Student: The target is 3,4-dihydroxy-2-butanone 4-phosphate synthase from Gammaproteobacteria: MIVEILNEDGTMARRPDLEVFAEEHGLKLGTIADLIEYRNNNETTIERVAQCVLPTEFGEFDMITYRDTIDNQIHYALTKPSVSADAAPLVRVHLQDTFKDILHSGASQWTLPAAMQRVASEGGVLVVLSKADSQEAVLTKVRQMAAQTDGKPMVKVNVKDQSRQVGVGSQILADLGVSKMRLLSSSNQRYHSLSGFGLEVVEYICQ
The starting design is a 68-residue minibinder: GPPDYERWLFYADPDDPNPAADPELVPRQVLRRVGAEPLGPGIYLVRIERGSAFADALLRQQAELRRQ

Predicted structure:
């Protein structure tokens, strides 16, 4: 099976090769992104499971919890009414990270407390996405930090983990009625794909 | 007669700027739910009933993408 769609030099078939293969075999052709977009637009993969007022050192938030029906993770939305009715709400989509959030390692990025403080003061939405790291994933991160300490070139961090959670975050934001947003972010490029989910970033707010 | 199915090939396009195109980011439950058969790394075969809401939605999405 796999041999039928690999190039002669062993590289993976590209779209032009797959178009030829599909035409020869009477197949329709689509991308994994098309498949995910169908699910996001026609089926909801999250569900609200509980809500409460969450007191914090930054004040009270309305907290709504969501279950991801695909992997059974629980995700959190902390909301506070915006202080300005005319501005798009502030939004932060934060992926939980043990080193950043619990061990306080690094960084120049929006920390969870910084995002909470900003949303508490101006109103908006903070989405906190849970991530269950395997033992091996944790150790890989530690080994990558060790390589940086020794001055060796950094092995690429799995930046795609944060990008992968955009779909879940987008559904939560849609469930909360968000469309236009002022996004707390350190990078513009990760958020260009949000327009494909009916979300519009009208302003990027760096720390 | 039996339902009329079309065979669809779904692939992860590494040149697609959409981060959901990465095959490691596709939730496994999504693939299982549609009955996806792996044909190679990031390449899947799915049988989709012709004229179903699923097939129609995919065709609409592809028409939108071609206009971009």
């Amino acid at each position: 099976m796999i041999v039928e769609i690999l190039n002669e030099d062993g590289t993976m078939a590209r779209r032009p090769d797959l178009e030829v293969f599909a035409e020869e075999h009477g197949l329709k052709l689509g991308t994994i992104a098309d498949l995910i977009e169908y699910r996001n637009n026609n089926e909801t993969t999250i569900e609200r499971v509980a809500q409460c007022v969450l007191p914090t050192e930054f004040g009270e938030f309305d907290m709504i919890t969501y279950r991801d029906t695909i992997d059974n993770q629980i995700h959190y939305a902390l909301t506070k009414p915006s202080v300005s009715a005319d501005a798009a709400p502030l939004v932060r989509v934060h992926l939980q990270d043990t080193f950043k959030d619990i061990l306080h390692s690094g960084a120049s990025q929006w920390t969870l407390p910084a995002a909470m403080q900003r949303v508490a003061s101006e109103g908006g939405v903070l989405v906190v996405l849970s991530k269950a790291d395997s033992q091996e994933a944790v150790l890989t991160k530690v080994r990558q930090m060790a390589a940086q300490t020794d001055g060796k070139p950094m092995v690429k961090v799995n930046v795609k983990d944060q990008s992968r959670q955009v779909g879940v975050g987008s559904q939560i934001l849609a469930d909360l009625g968000v469309s236009k947003m002022r996004l707390l972010s350190s990078s513009n490029q990760r958020y260009h794909s949000l327009s494909g989910f009916g979300l519009e970033v009208v302003e990027y707010i760096c720390q | 007669g039996p339902p009329d199915y079309e065979r669809w090939l779904f692939y992860a396009d590494p040149d697609d700027p959409n981060p959901a195109a990465d095959p490691e980011l596709v939730p496994r439950q999504v693939l299982r739910r549609v009955g996806a058969e792996p044909l190679g790394p990031g390449i899947y075969l799915v049988r989709i009933e012709r004229g179903s809401a699923f097939a129609d939605a995919l065709l609409r999405q592809q028409a939108e993408l071609r206009r971009q």
How does it sit on the target?

Tutor: All the structures and binding effects here are computed predictions, not measurements. The binder's first strand pairs with a target strand, through backbone hydrogen bonds from L9 to target K28 and G30, and from Y11 to target G30 and I32. The binder's first helix meets target I32, R39 and I70, while its second lies along target D34, L35, E37 and Y38. This design is our first incumbent, the best so far, on which the next variant is built.

Student: What does L9->F + D16->P + L25->E do? Binder L9 rests against target F21 and L29, D16 grazes target A33, and L25 has no regular partner.

Tutor: Predicted binding is weaker, and the variant cannot be placed reliably. Phenylalanine may crowd the space that leucine fills, though either other swap could contribute.

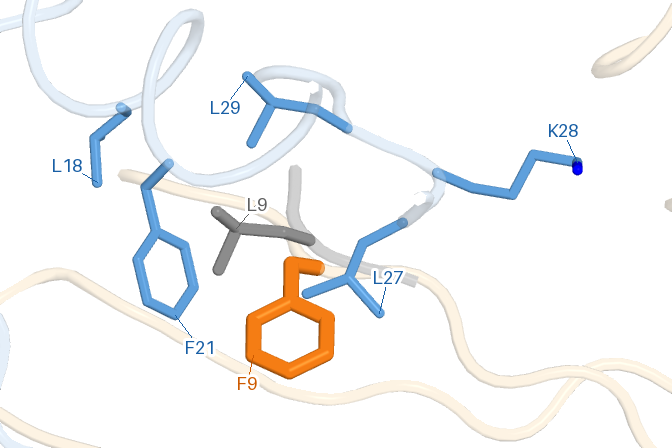
L9->F, with the old side chain gray, the new one orange, and target L18, F21, L27, K28 and L29 blue. The close-ups each come from a single predicted structure, whose polar contacts are dashed; the text follows the consensus of the predictions, so the two can differ.

Student: And Y44->F + L65->V? Binder Y44, in the third strand, touches target I32, while L65 in the second helix brushes target D34.

Tutor: Predicted binding is about the same, so the incumbent stays. F44 still meets target I32, suggesting that this contact needs no hydroxyl, and V65 has no lasting contact.

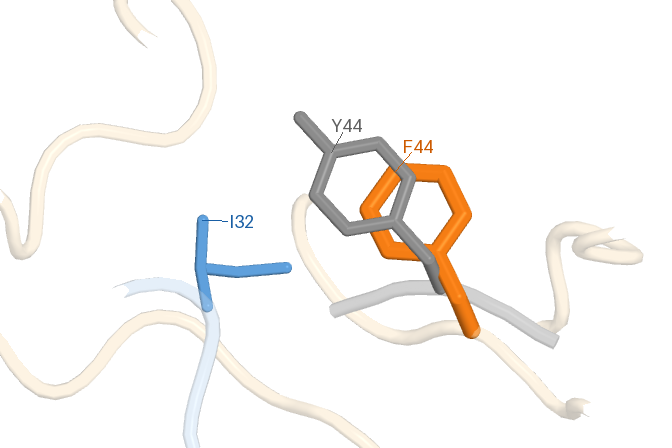
Y44->F beside target I32.

Student: What about Y11->R + P41->A? Binder Y11 hydrogen-bonds to target R15 and lies against L18 and L29 through T31. In a binder loop, P41 skims target M12.

Tutor: This gives weaker predicted binding, with an uncertain placement. A plausible reason is that arginine removes the aromatic packing and brings a positive charge toward target R15.

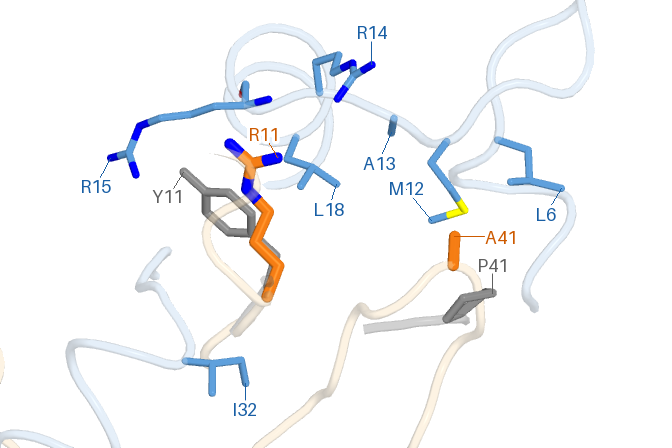
Y11->R + P41->A laid onto the incumbent's pose, near target M12, R15, L18 and I32.

Student: How about F10->E + V26->L? Binder F10 covers target G30, T31 and L35, and V26 in the first helix touches target I32.

Tutor: Binding is predicted to be weaker, and no dependable arrangement emerges. Burying a carboxylate on that uncharged patch is probably costly, but the two swaps are not separated.

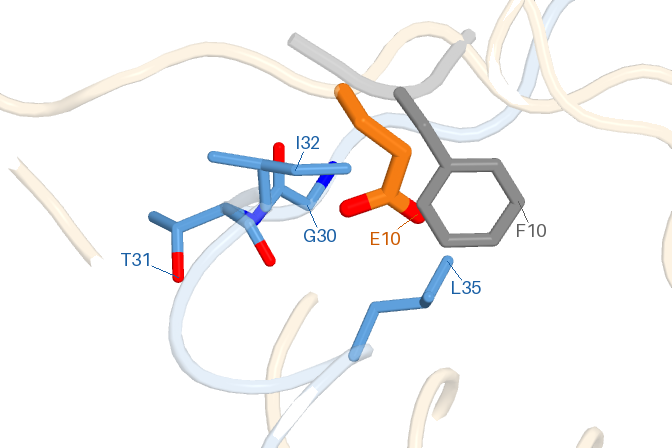
F10->E near target G30, T31, I32 and L35.

Student: What follows from D4->E + Q61->R? Binder D4 is a loop residue without a regular partner. Q61, in the second helix, hydrogen-bonds to the backbone of target D34 and Y38 and also touches E37.

Tutor: Predicted binding hardly changes, and neither swap is kept. E4 remains free, while R61 forms a salt bridge with target D34, perhaps just repaying the lost hydrogen bonds.

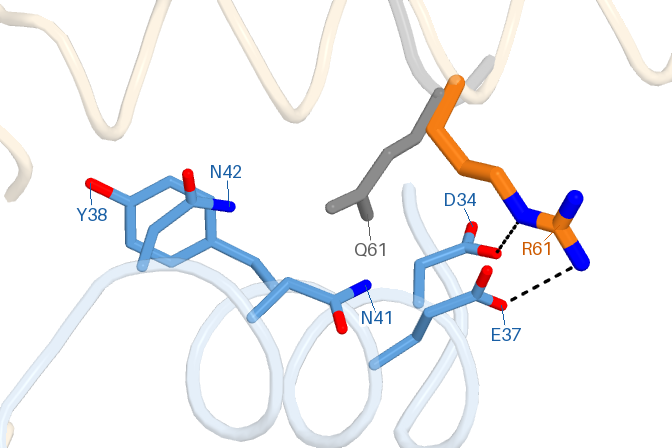
Q61->R near target D34, E37 and Y38.

Student: And E6->R + L58->P? Binder E6 lies against target K28, and L58 against target D34.

Tutor: The prediction is weaker binding, without a trustworthy pose. Proline could disrupt the second helix, and arginine on the first strand could repel target K28.

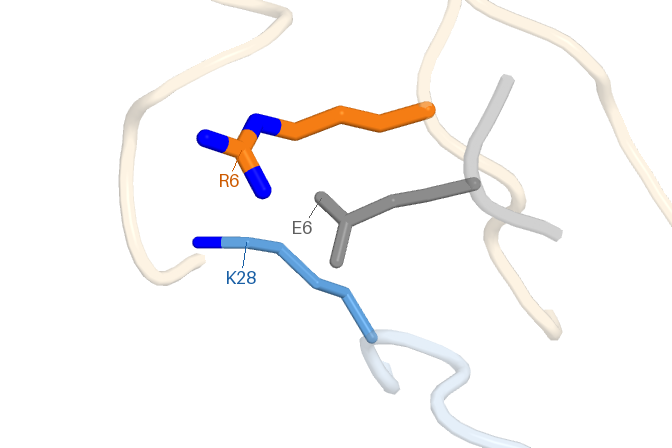
E6->R beside target K28.

Student: What about V30->L + Q61->W? Binder V30, in the first helix, touches target R39, and Q61 has its hydrogen bonds to the target backbone.

Tutor: Predicted binding stays level, so the starting design remains the incumbent. L30 reaches target L35 and I36 as well as R39. W61 hydrogen-bonds to target D34 and touches E37, but leaves Y38, so gains and losses may cancel.

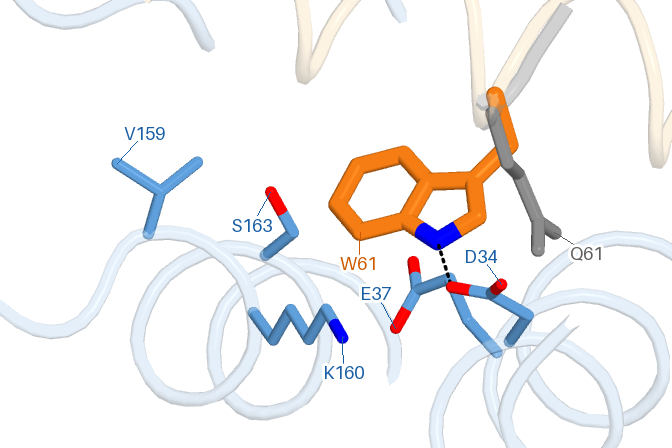
Q61->W near target D34, E37 and K160, with the old binder laid onto the new pose.

Student: How does N18->D + G40->A fare? Binder N18, in a loop, grazes target A33, and G40 in the second strand has no lasting contact.

Tutor: Predicted binding is stronger, and this becomes the incumbent. D18 has no regular partner, while A40 now touches target I5. The added methyl may supply hydrophobic contact or steady the strand, though neither swap is tested alone.

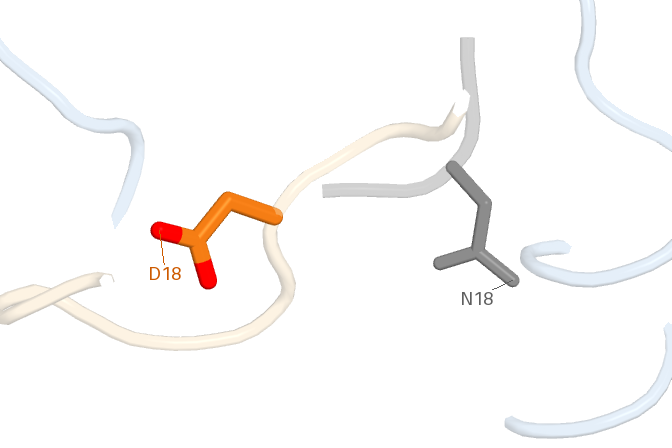
N18->D, with the old binder laid onto the new pose and no target residue near enough to draw.

Student: From there, what does F10->L + V30->A do? Binder F10 covers target G30, T31 and L35, and V30 now touches target L35 too.

Tutor: It weakens predicted binding and leaves the pose unresolved. Shrinking both side chains may remove too much packing around target L35 in this design.

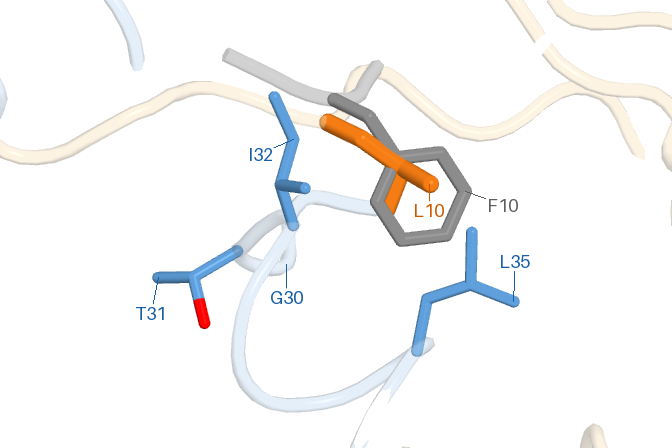
F10->L near target G30, T31, I32 and L35.

Student: And F10->L + V26->R + L39->I? Binder F10 covers that same patch, V26 touches target I36, and L39 in the second strand meets target I5.

Tutor: Predicted binding is weaker, and the binder shifts. L10 keeps target G30 and L35, and I39 touches target I2 and I5. R26 hydrogen-bonds to target N40 and meets I70, but approaches target R164, so repulsion may be part of the cost.

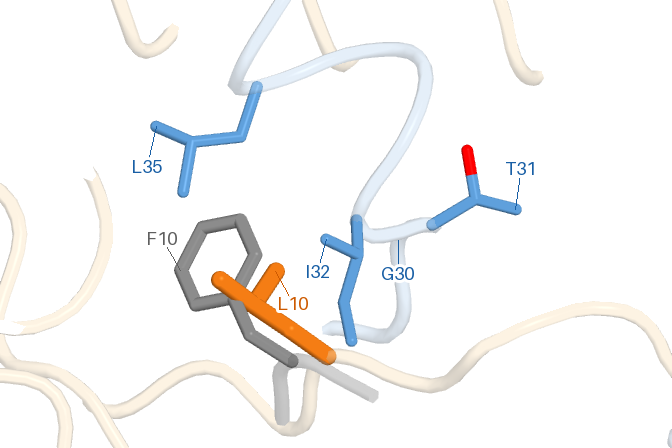
F10->L with target G30, T31, I32 and L35.

Student: What about V30->A + G35->R + F54->L? Binder V30 touches target L35, G35 is a free loop residue, and F54 in the second helix lies against target L35 and Y38.

Tutor: Predicted binding is far stronger, and all three swaps enter the incumbent. A30 meets target I36, and its backbone hydrogen-bonds to target R39. L54 keeps target Y38, while R35 finds no regular partner. Elsewhere, binder D18 gains a salt bridge with target R164, and L25 reaches target D71 and N72. Smaller side chains may let the helices settle better, but no single swap can claim the gain.

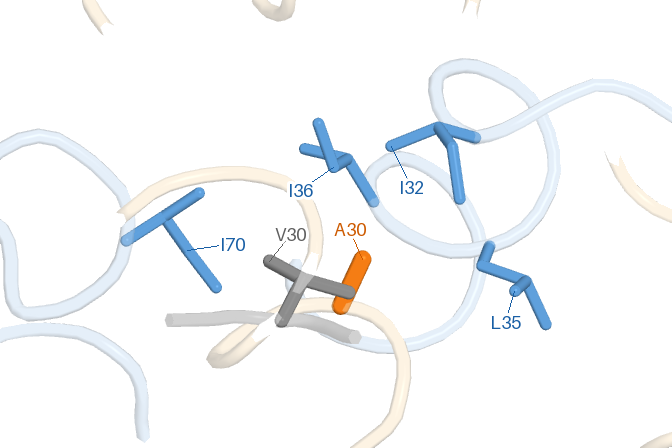
V30->A among target I32, L35, I36 and I70.

Student: How about F10->L + Q61->R now? Binder F10 still covers target G30, T31 and L35, and Q61 rests against target D34.

Tutor: There is no appreciable change in predicted binding, so the incumbent holds. L10 touches only target G30. R61 forms a salt bridge with target D34 but sits near target K160, whose positive charge may offset it.

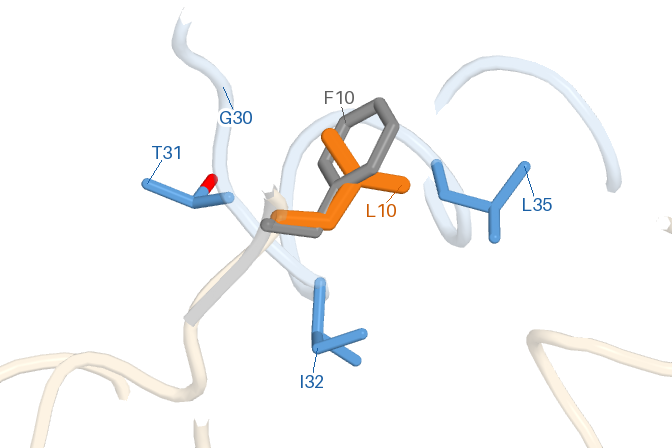
F10->L beside target G30, T31, I32 and L35.

Student: And F10->L + P27->I? Binder F10 has those same contacts, and P27 in the first helix touches target I32.

Tutor: Binding is predicted to be stronger, and both swaps carry forward. L10 touches target G30, and I27 keeps target I32. Binder L9 gains target L18, P14 gains target M12, and D15 pairs with target R14, although binder D16 and D18 lose their previous salt bridges. Replacing proline may relax the helix. Since F10->L accompanies weaker, unchanged and stronger predictions, its value seems to depend on the surrounding sequence.

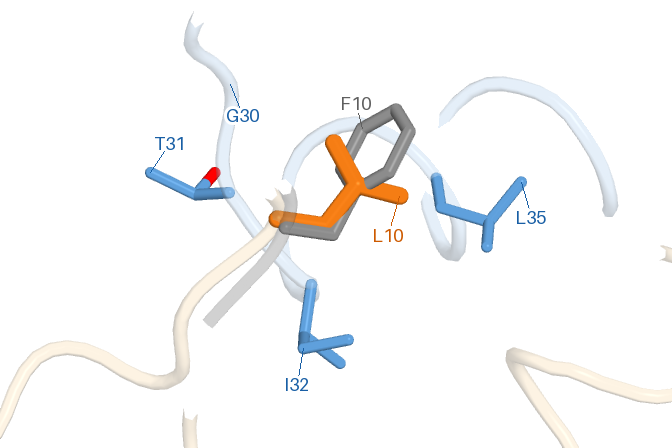
F10->L alongside target G30, T31, I32 and L35.

Student: What does D18->E + A30->L do? Binder D18 now forms a salt bridge with target K131, near the acidic D133 and D161. Binder A30 touches target L35 and I36, with its backbone bonded to target R39.

Tutor: Predicted binding is far weaker. E18 has no lasting contact, and L30 touches target L35, I36 and R39 without the hydrogen bond. Leucine is tolerated here in a variant of the starting design, so any crowding is probably specific to the present fit. The lost salt bridge may matter too.

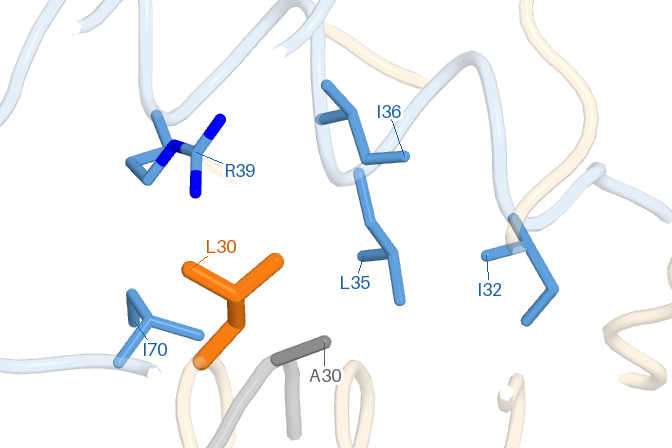
A30->L among target I32, L35, I36, R39 and I70.

Student: What about P17->N + I43->W + L59->N? Binder P17, in a loop, lies against target V157 and N158. I43 in the third strand brushes target L18, and L59 in the second helix touches target K28.

Tutor: The result is much weaker predicted binding. N17 loses the loop contacts, W43 presses against target L18, and N59 hydrogen-bonds to target K28. Binder Y11 loses target L18, suggesting that tryptophan displaces it, while removing proline may loosen the loop.

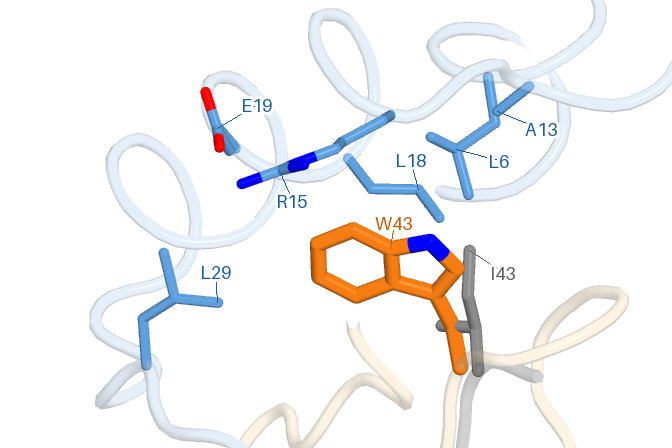
I43->W near target L6, R15, L18 and L29.

Student: And L10->F + L54->V? Binder L10 touches target G30, and L54 now meets target L35 and Y38.

Tutor: Predicted binding weakens sharply. F10 regains target T31 and L35, but V54 keeps only target Y38. Binder W8 loses target G30 and L9 loses target L18, so the ring may unsettle the strand. Valine is also shorter than leucine and less suited to a helix.

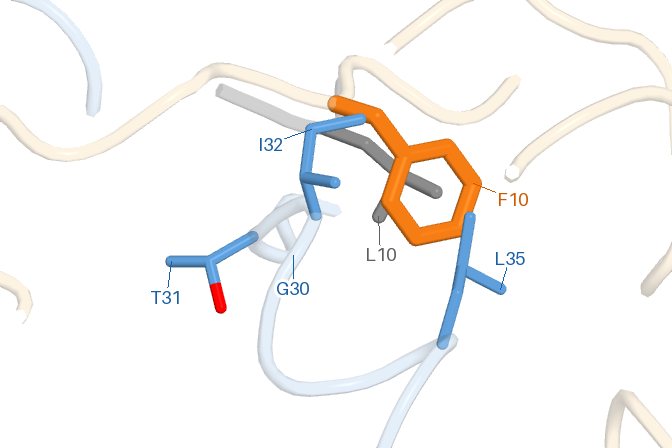
L10->F near target G30, T31, I32 and L35.

Student: How does L10->F + I27->P + A30->D fare? Binder L10 touches target G30, I27 meets target I32, and A30 sits by target L35, I36 and R39.

Tutor: Binding is predicted to be far weaker, and the pose moves. F10 covers its former patch, P27 goes to target Y38, R39 and E43, and D30 hydrogen-bonds to target Y38. The first two swaps undo the previous gain, and aspartate probably fits poorly against hydrophobic target L35 and I36.

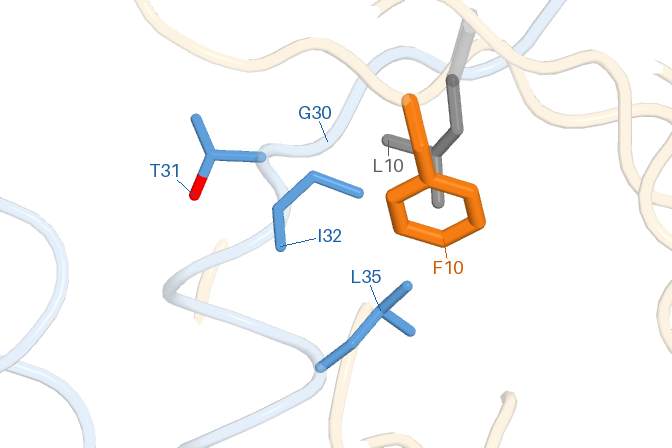
L10->F with target G30, T31, I32 and L35.

Student: What about Q29->W + L65->Q? Binder Q29, in the first helix, touches target T69 and I70, and L65 grazes target R15 and K160.

Tutor: Predicted binding is much weaker. W29 adds target R39 and T45, while Q65 remains peripheral. The local contacts do not explain the drop, though binder P14 loses target M12 and D18 loses its salt bridge with target K131.

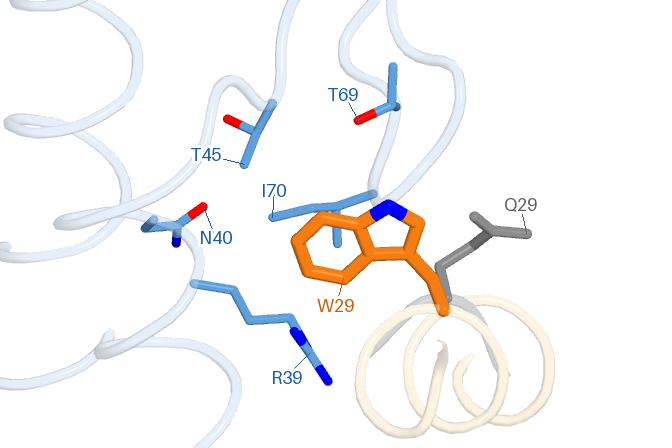
Q29->W among target R39, N40, T45, T69 and I70.

Student: Which design is best overall?

Tutor: The incumbent carrying F10->L + N18->D + P27->I + V30->A + G35->R + G40->A + F54->L. Its predicted binding is far stronger than the starting design's, and its interface is modelled with confidence. Its sequence is: GPPDYERWLLYADPDDPDPAADPELVIRQALRRVRAEPLAPGIYLVRIERGSALADALLRQQAELRRQ

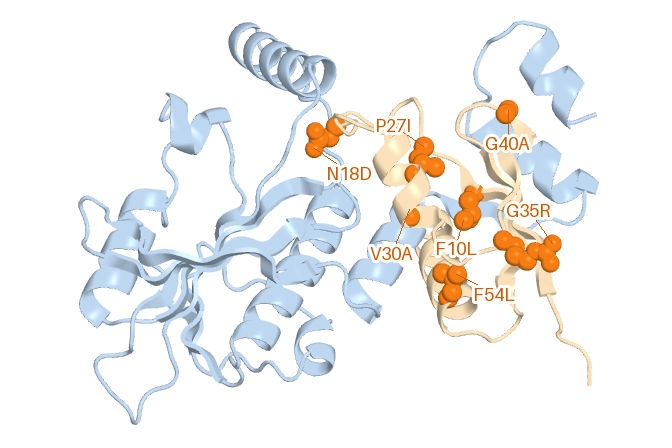
The final complex, with the target pale blue, the binder pale orange, and side chains that differ from the start as orange spheres.

Student: So what does this target want from a binder?

Tutor: The predictions favor a strand paired with the backbone of target K28, G30 and I32. It carries an aliphatic L9 against target L18 and F21, an aromatic Y11 hydrogen-bonded to target R15, and a hydrophobic residue at position 10, leucine in the final fit.

Against target I32, L35, I36 and Y38, they favor nonpolar helix residues of modest size: I27, a small A30 and L54. Binder loop residues extend the interface, with P14 on target M12, P17 on target V157, and acidic D15 and D18 paired with target R14 and K131.

They disfavor variants with charge at binder positions 10, 11 or 30, proline within the second helix, or extra bulk at 9, 29 or 43. Because the swaps come in groups, these preferences are inferences, but they point toward side chains that preserve the fit of the whole interface, even when larger ones would touch more of the target.